# Nanobody design review: a META domain-containing protein from Dyadobacter

Target, the Dyadobacter META domain-containing protein: MLTLALANLSCRQEASLQRDLELTGSWKLESIVEDNVQMPATNNQLVTSMVFKDKGELEARTASNFISGYYETGQQNTMQIAGGGTQRTETAWGERFINALPAIDHYELKPDRLILYYQNTNQLIFSRMIQ

Starting nanobody: QVQLVETGGGLVQTGGSLRLSCKASGRTGFIWAMGWFRQAPGKERDFVAKINWLDGITTYADSVKGRFTISRDNASNMVYLLMNNLKPEDTAVYYCAAIGWSMGDSVSPEDYDYWGQGTQVTVSS

The two are predicted to dock like this:
């Protein structure tokens, strides 16, 4: 009686926590921190996004370019990205985003916040997209 | 983290054919593209051919287009360069190369992260 009820509650809680902390899904780039300077996205820059898929595929975009590739995560939230994309002219914002991707080495994940770290303490800061 | 080993070089007469092979090992899941470069004595490494790993799209230098064919075997992590109608100016050390990140065409040696040790191709008159 008690054991069955506790197991059911634990399984539901664990599944909910896994969903809240999942890396997979769509993420909108909110700001870039480079050399301790935070650069928030302007309206045109809010289209910059990443999609992490279940089987290690990723997609990303800027206003100008599309990127496809792969990612792998490891213990202690390490991350490595490989990929490529189109080479249309970029703004400085888009160029920073694209150049950061191959240099990402770890991440921090919260329910609605993803931080990808590159080149020491530089950061790409995302919010989760509903769609 | 990726190791590349070329085989298949040698001596061949003008008009002949040769197939180079490149075996990739290590963390090959992070290869975005592989290609071949060549270096004649006293010259820089020149682009020969590239194949994208995901979609199989190929790119060739103008000097080899129509004569050389790059292909891949994903199951064995092999890339091949079939060289037909060889000419003395094709004489060079041929290098296999791989890249993990590339925006646009990756035809410059500076774009490539991993390199083999090279295999000699000599085309005699």
């Amino acid at each position: 009686m008690l054991t069955l009820a506790l197991a059911n509650l634990s399984c539901r809680q664990e599944a909910s926590l896994q969903r809240d902390l999942e890396l997979t899904g769509s993420w909108k780039l909110e700001s870039i921190v480079e050399d301790n300077v935070q650069m928030p996205a302007t309206n045109n820059q809010l289209v910059t996004s990443m999609v992490f898929k279940d089987k290690g595929e990723l997609e990303a975009r800027t206003a100008s370019n599309f990127i496809s590739g792969y990612y792998e995560t490891g213990q202690q939230n390490t991350m490595q990205i490989a990929g490529g994309g189109t080479q249309r002219t970029e703004t400085a914002w888009g160029e920073r985003f694209i150049n950061a991707l191959p240099a990402i080495d770890h991440y921090e994940l919260k329910p609605d916040r993803l931080i990808l770290y590159y080149q020491n303490t530089n950061q790409l800061i995302f919010s989760r997209m509903i769609q | 983290q990726v190791q590349l080993v070329e085989t298949g070089g040698g001596l061949v007469q003008t008009g002949g054919s040769l197939r180079l092979s490149c075996k990739a090992s290590g963390r090959t899941g992070f290869i975005w593209a592989m290609g071949w470069f060549r270096q004649a004595p006293g010259k820089e490494r020149d682009f020969v051919a590239k194949i994208n790993w995901l979609d199989g799209i190929t790119t060739y230098a103008d000097s080899v287009k129509g004569r050389f064919t790059i292909s891949r075997d994903n199951a064995s992590n092999m890339v091949y360069l079939l060289m037909n109608n060889l000419k003395p100016e094709d004489t060079a050390v041929y290098y296999c190369a791989a890249i993990g990140w590339s925006m646009g065409d990756s035809v410059s040696p500076e774009d490539y992260d991993y390199w083999g040790q090279g295999t000699q191709v000599t085309v005699s008159s």

The site spans target strand residues Phe66 to Glu72 and Gln80 to Gly85, adjoining loops, and helical Ile98, Leu101 and Pro102. The binder's CDR3 forms backbone hydrogen bonds with target Gly83 and Gly85, while CDR1 and CDR2 lie around target Tyr70.

All structures and outcomes here are computed predictions, and none comes from experiment. Numbering is sequential along each chain, without an antibody scheme. Each step mutates binder residues in the reference, the best design so far, and is compared with it.

## Step 1: Leu54 to Thr, Gly100 to Arg, Met103 to Asn

The modelled interaction gets much weaker, and no reliable pose emerges. In the reference, Leu54 rests against target Tyr70, Gly100 pairs with target Gly83, and Met103 reaches target Ile67 and Ile98. Polar replacements may sacrifice hydrophobic contact.

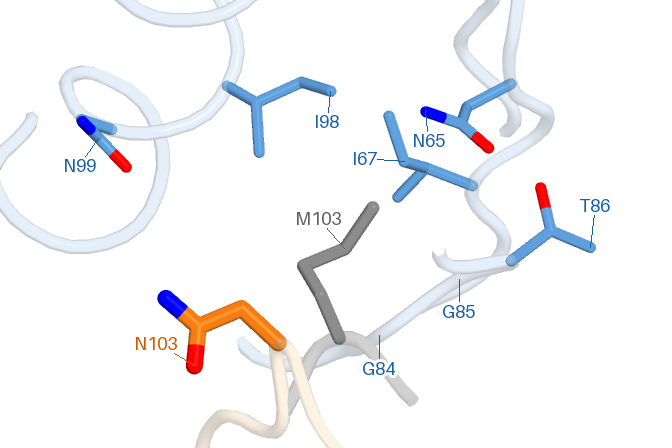
Met103 to Asn near target Ile67 and Ile98, with the old side chain gray, the new orange and target residues blue. Here and below, any dashes link polar atoms that lie close in one sampled model; only those that persist from model to model count as bonds in the text.

## Step 2: Arg27 to Thr, Trp101 to Ile, Gly104 to Asn

These mutations weaken the modelled interaction and leave the pose uncertain. Threonine cannot reproduce Arg27's salt bridge to target Glu72, and isoleucine may cover less of the hydrophobic patch under Trp101, which includes target Ile67, Ile81, Leu101 and Pro102.

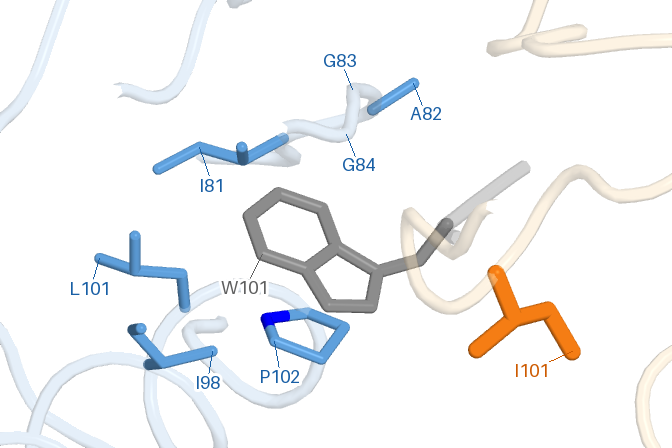
Trp101 to Ile, overlaid on the reference pose, near target Ile81, Leu101 and Pro102.

## Step 3: Trp101 to Phe, Ser102 to Asp, Met103 to Leu

A much weaker modelled interaction follows, with no dependable placement. Ser102 pairs with the backbone of target Gly83 and Gly85, flanked by hydrophobic side chains. Added charge or altered shape could disturb this stretch, but the effects are inseparable.

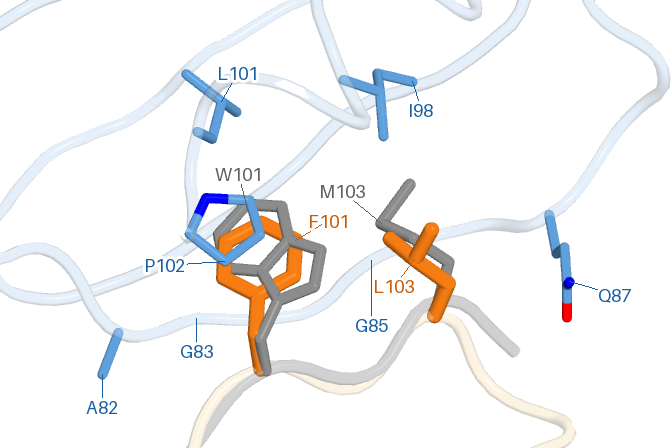
Trp101 to Phe and Met103 to Leu near target Gly83, Ile98 and Leu101.

## Step 4: Trp101 to Met, Ser102 to His

The modelled interaction weakens, and the new contacts are unresolved. Flexible methionine may cover target Ile81 and Pro102 less well than a ring, while histidine adds bulk beside the paired backbones.

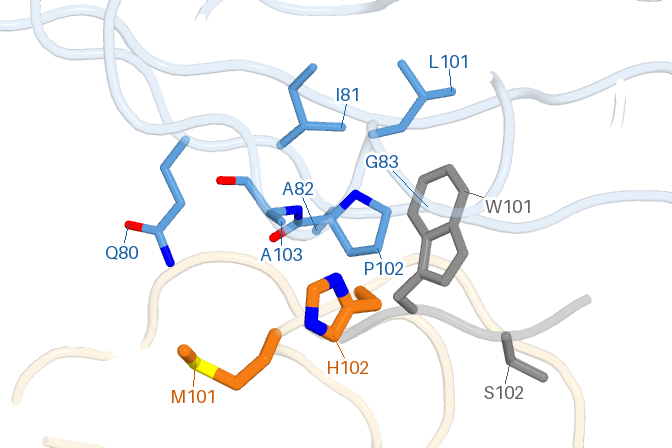
Trp101 to Met and Ser102 to His, overlaid on the reference pose, near target Ile81 and Gly83.

## Step 5: Trp32 to Phe, Met103 to Arg

This pair makes the modelled interaction much weaker, without a trustworthy pose. Trp32 in CDR1 spans target Ser68, Tyr70, Gly83 and Gly84. A smaller ring may bridge those strands poorly, and arginine would bring charge toward target Ile98.

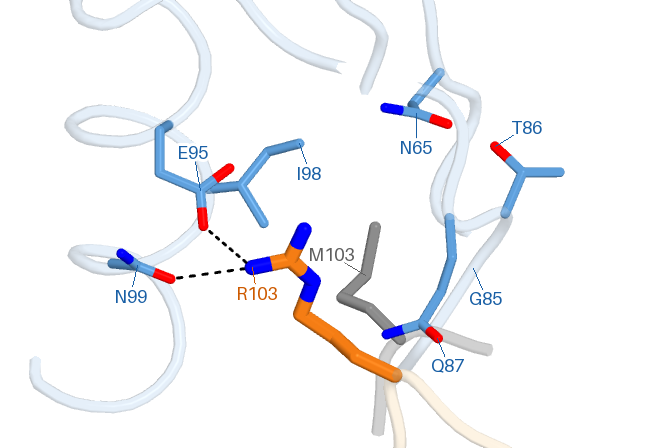
Met103 to Arg near target Asn65, Glu95 and Ile98.

## Step 6: Trp32 to Gln, Met103 to Arg

Again the modelled interaction is much weaker and the placement unclear. Glutamine removes the aromatic surface facing target Tyr70. Arg103, shared with step 5, is a plausible cause, although both steps also lose Trp32.

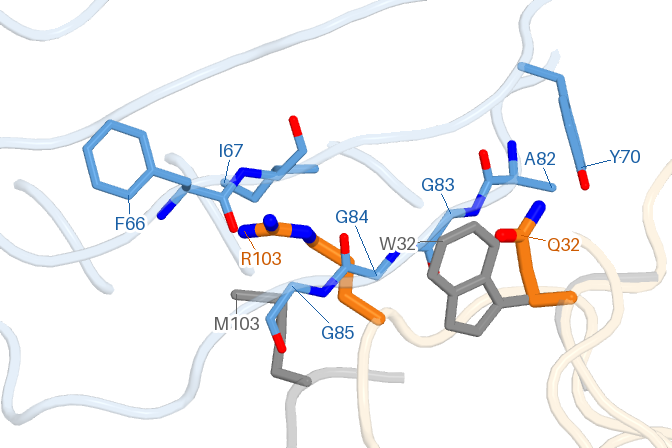
Trp32 to Gln and Met103 to Arg, overlaid on the reference pose, near target Ile67 and Tyr70.

## Step 7: Phe30 to Thr, Trp101 to Phe, Ser102 to Asp

The modelled interaction gets weaker. Phe30 contacts target Glu72, Gln80 and Ala82, of which Thr30 keeps only Gln80, though Trp32 picks up Ala82. Phe101 retains tryptophan's partners and Asp102 keeps the backbone bonds, so the cost may lie in the smaller residue 30 or the added charge.

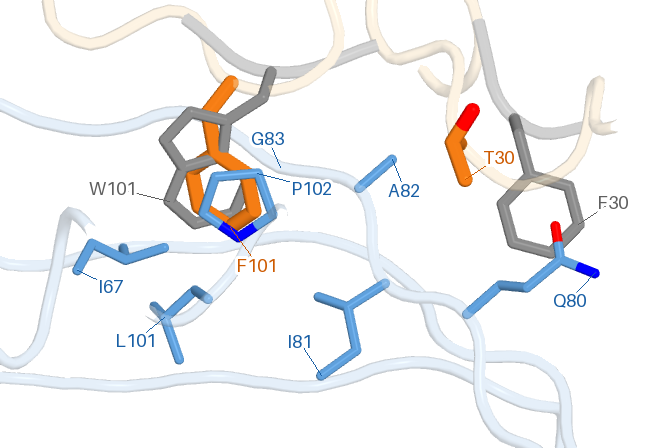
Trp101 to Phe and Phe30 to Thr near target Ile67, Gln80 and Pro102.

## Step 8: Ser102 to Arg, Gly104 to Leu, Asp105 to Glu

Together these greatly weaken the modelled interaction, leaving no settled pose. Asp105 only grazes target Gln87, whereas Ser102 and Gly104 bond to the target backbone. Larger side chains may hinder that close approach.

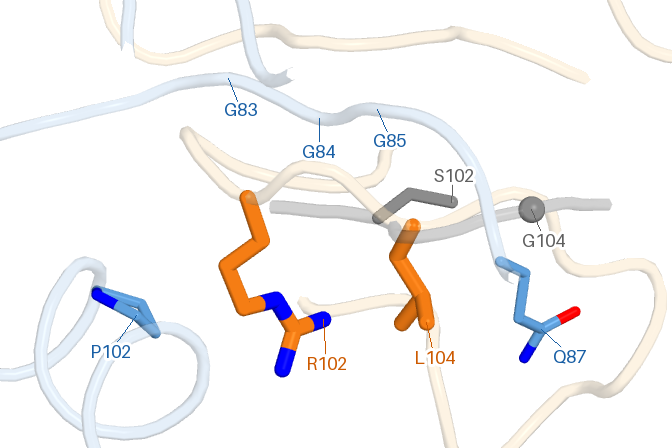
Ser102 to Arg and Gly104 to Leu, overlaid on the reference pose, near target Gly83 and Gly85.

## Step 9: Phe30 to Tyr, Met103 to Ser

The modelled interaction becomes much weaker, and its geometry is uncertain. Tyrosine adds a hydroxyl to the ring beside target Glu72. Serine is probably too short to replace methionine against target Ile67 and Ile98.

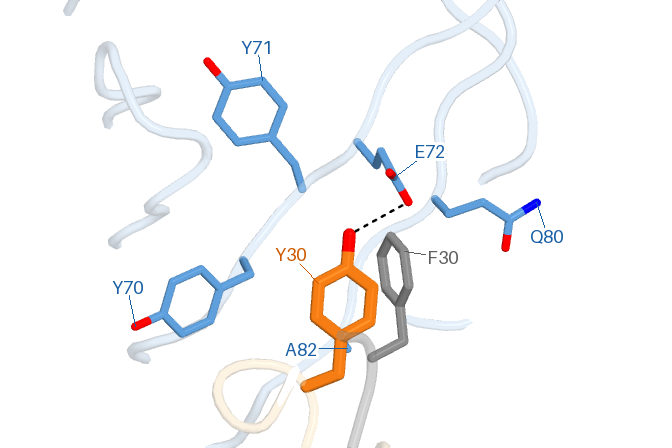
Phe30 to Tyr near target Glu72, Gln80 and Ala82.

## Step 10: Arg27 to Leu, Trp32 to Phe, Gly104 to Arg

The result is a much weaker modelled interaction with no clear pose. The binder loses the charge facing target Glu72, shrinks the ring against target Tyr70 and adds bulk where it pairs with target Gly85. Any could contribute.

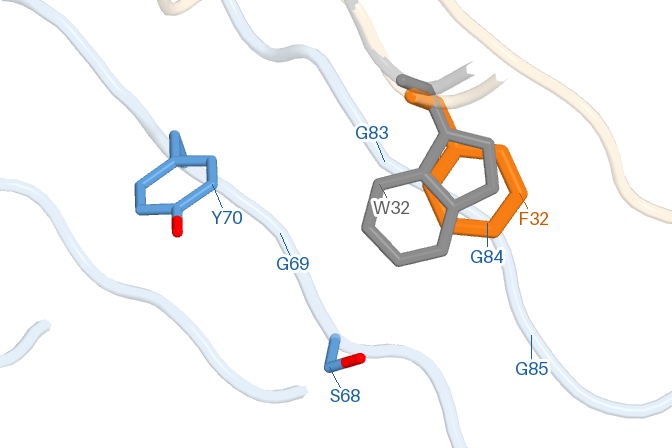
Trp32 to Phe near target Ser68, Tyr70 and Gly84.

## Step 11: Gly100 to Ile, Gly104 to Tyr

The modelled interaction weakens sharply, and the binder cannot be placed reliably. These glycines bond to target Gly83 and Gly85, respectively. Branched or aromatic replacements may crowd the pairing or restrict the loop's shape.

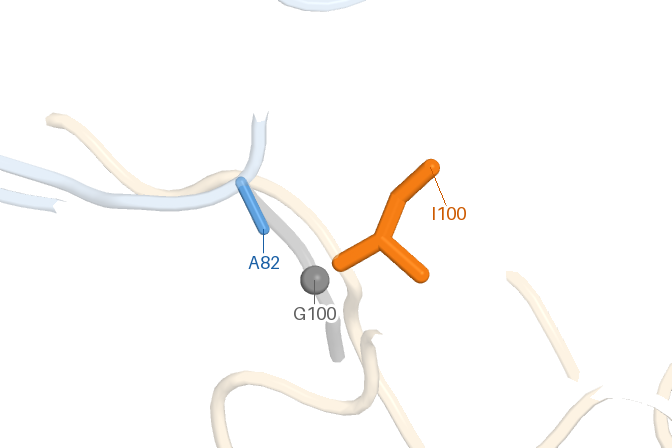
Gly100 to Ile beside target Ala82.

## Step 12: Arg27 to Tyr, Trp32 to Ser, Leu54 to Asn

Here too the modelled interaction is much weaker, with unresolved contacts. Trp32 and Leu54 both lean on target Tyr70, which small polar residues probably cover poorly. Tyr27 also lacks the charge for a salt bridge.

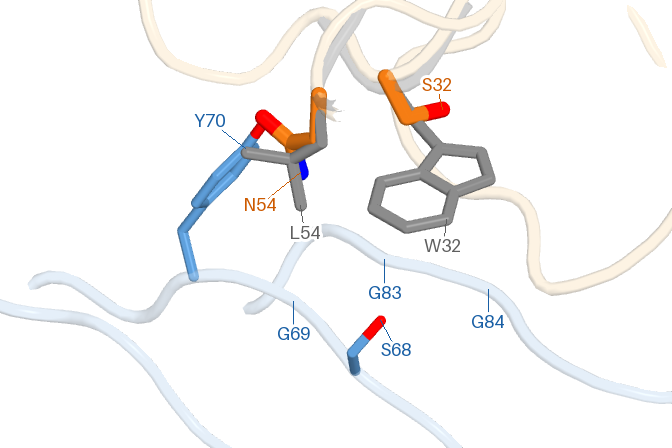
Trp32 to Ser and Leu54 to Asn, overlaid on the reference pose, near target Ser68 and Tyr70.

## Step 13: Phe30 to Met, Ile31 to Lys, Trp53 to Leu

The modelled interaction gets stronger, and all three mutations enter the reference. Met30 keeps only target Gln80 among phenylalanine's partners. Residues 31 and 53 skim target Tyr70 before and after, Lys31 also brushes target Ala82, and Leu54 gains target Glu57. These contacts do not readily explain the improvement.

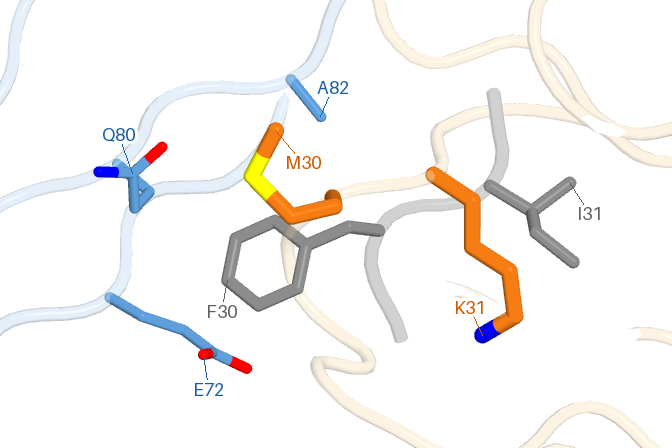
Phe30 to Met and Ile31 to Lys near target Glu72, Gln80 and Ala82.

## Step 14: Thr28 to Ile, Leu54 to Pro, Ser102 to Thr

This combination weakens the modelled interaction and is dropped. Residue 28 has no persistent target contact in either form. Pro54 keeps target Tyr70 but loses Glu57, and Trp32 loses target Gly84. Those losses may outweigh Thr102's added backbone bond to target Gly85 and Met30's new contact with target Tyr70.

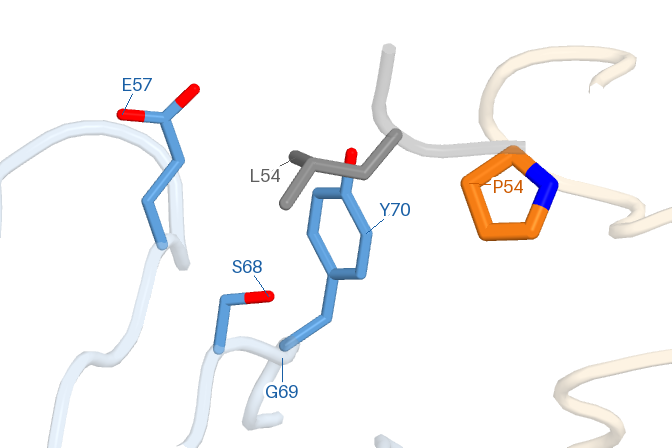
Leu54 to Pro near target Glu57 and Tyr70.

## Step 15: Gly29 to Ser, Lys31 to Ile, Gly100 to Gln

A stronger modelled interaction makes this the reference. Ser29 hydrogen-bonds to target Glu72, which glycine only brushes. Gln100 keeps the backbone bond to target Gly83, lies against Ala82 and hydrogen-bonds to the backbone of Ile81. The restored Ile31 stays peripheral, while Met30 gains target Tyr70 and Tyr71. The new hydrogen bonds plausibly help, though neither is tested alone.

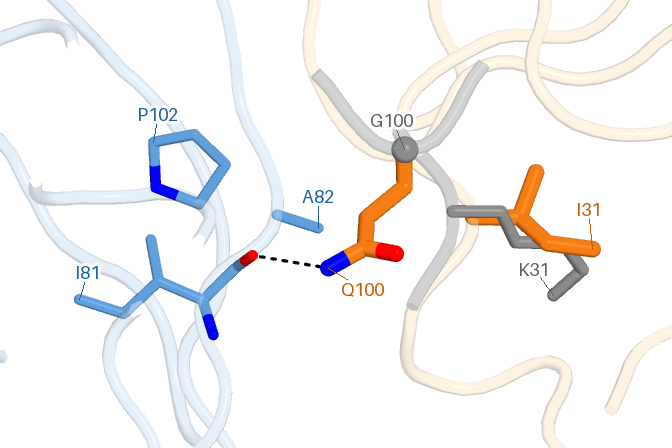
Gly100 to Gln and Lys31 to Ile with target Ile81, Ala82 and Pro102.

## Step 16: Ser102 to Arg, Met103 to Phe, Gly104 to Arg

The modelled interaction gets much weaker, with no credible pose. The arginines may crowd the pairing with target Gly83 and Gly85, and a rigid ring may not fit where methionine meets target Ile67 and Ile98.

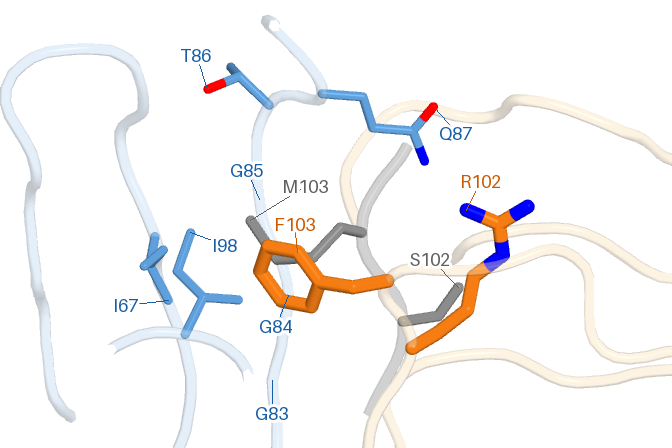
Met103 to Phe and Ser102 to Arg near target Ile67, Gly85 and Ile98.

## Step 17: Arg27 to Gly, Leu53 to Ile, Ser102 to Pro

These mutations leave the modelled interaction much weaker and the pose undetermined. Glycine removes the side chain bonded to target Gln80, while residue 53 is marginal to the site. Proline lacks an amide hydrogen and could disrupt pairing with target Gly83.

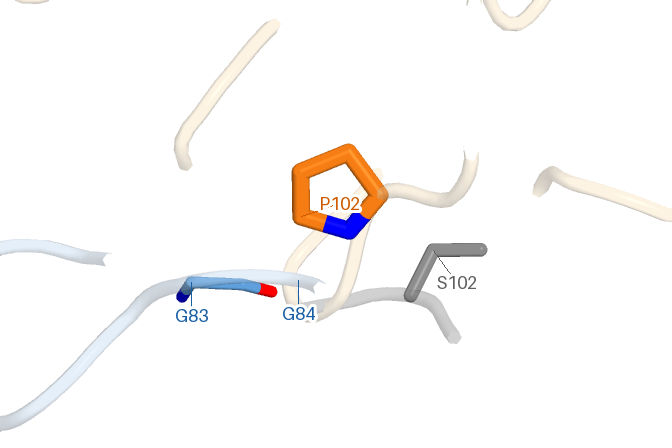
Ser102 to Pro beside target Gly83 and Gly84.

## Step 18: Leu54 to His, Trp101 to Phe

The modelled interaction strengthens, and both mutations are kept. His54 gives up target Glu57 and Ser68 but stays against Tyr70 and adds a hydrogen bond to it. Phe101 retains the hydrophobic patch, losing only target Ala82. Trp32 trades a hydrogen bond to the backbone of target Ser68 for close contact with Ser68, Gly69 and Tyr70. A better fit around that tyrosine may explain the gain, but neither mutation is isolated.

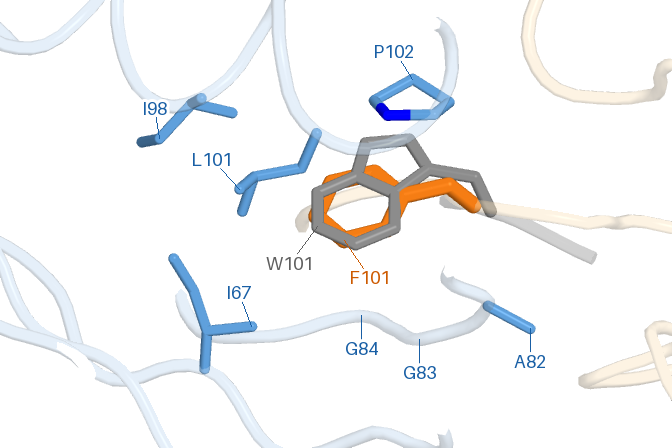
Trp101 to Phe near target Ile67, Leu101 and Pro102.

## What the predictions favor

The best design comes from step 18, with a much stronger modelled interaction than the start. It carries Gly29 to Ser, Phe30 to Met, Trp53 to Leu, Leu54 to His, Gly100 to Gln and Trp101 to Phe.

Final nanobody: QVQLVETGGGLVQTGGSLRLSCKASGRTSMIWAMGWFRQAPGKERDFVAKINLHDGITTYADSVKGRFTISRDNASNMVYLLMNNLKPEDTAVYYCAAIQFSMGDSVSPEDYDYWGQGTQVTVSS

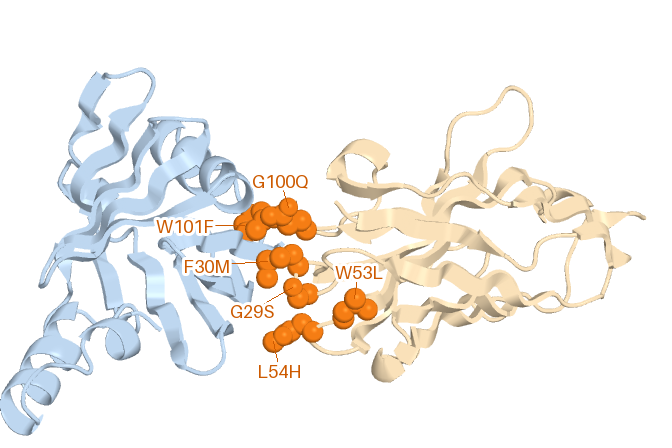
The final complex, with the target pale blue, the binder pale orange and side chains that differ from the start as orange spheres.

The predictions favor a CDR3 that pairs its backbone with target Gly83 and Gly85, keeping small Ser102 and Gly104. They favor an aromatic residue at binder position 101, where phenylalanine suffices, and flexible, hydrophobic Met103 against target Ile67 and Ile98. Position 100 accepts glutamine, which in the final model hydrogen-bonds to the backbone of target Ile81 and Pro102; arginine and isoleucine there appear only in designs predicted to be much weaker.

Outside CDR3, the favored binder holds target Tyr70 with the broad ring of Trp32 and the polar ring of His54. Positively charged Arg27 and the small polar Ser29 engage target Glu72, while Met30 lies along target Gln80 to Ala82.

The predictions argue against replacing binder Arg27, Trp32 or Met103, and against bulk or charge at 102 and 104, or proline at 102. Every step changes several residues, so these preferences are inferred from combinations, and a mutation in a losing set can still belong in a better design, as Phe101 does.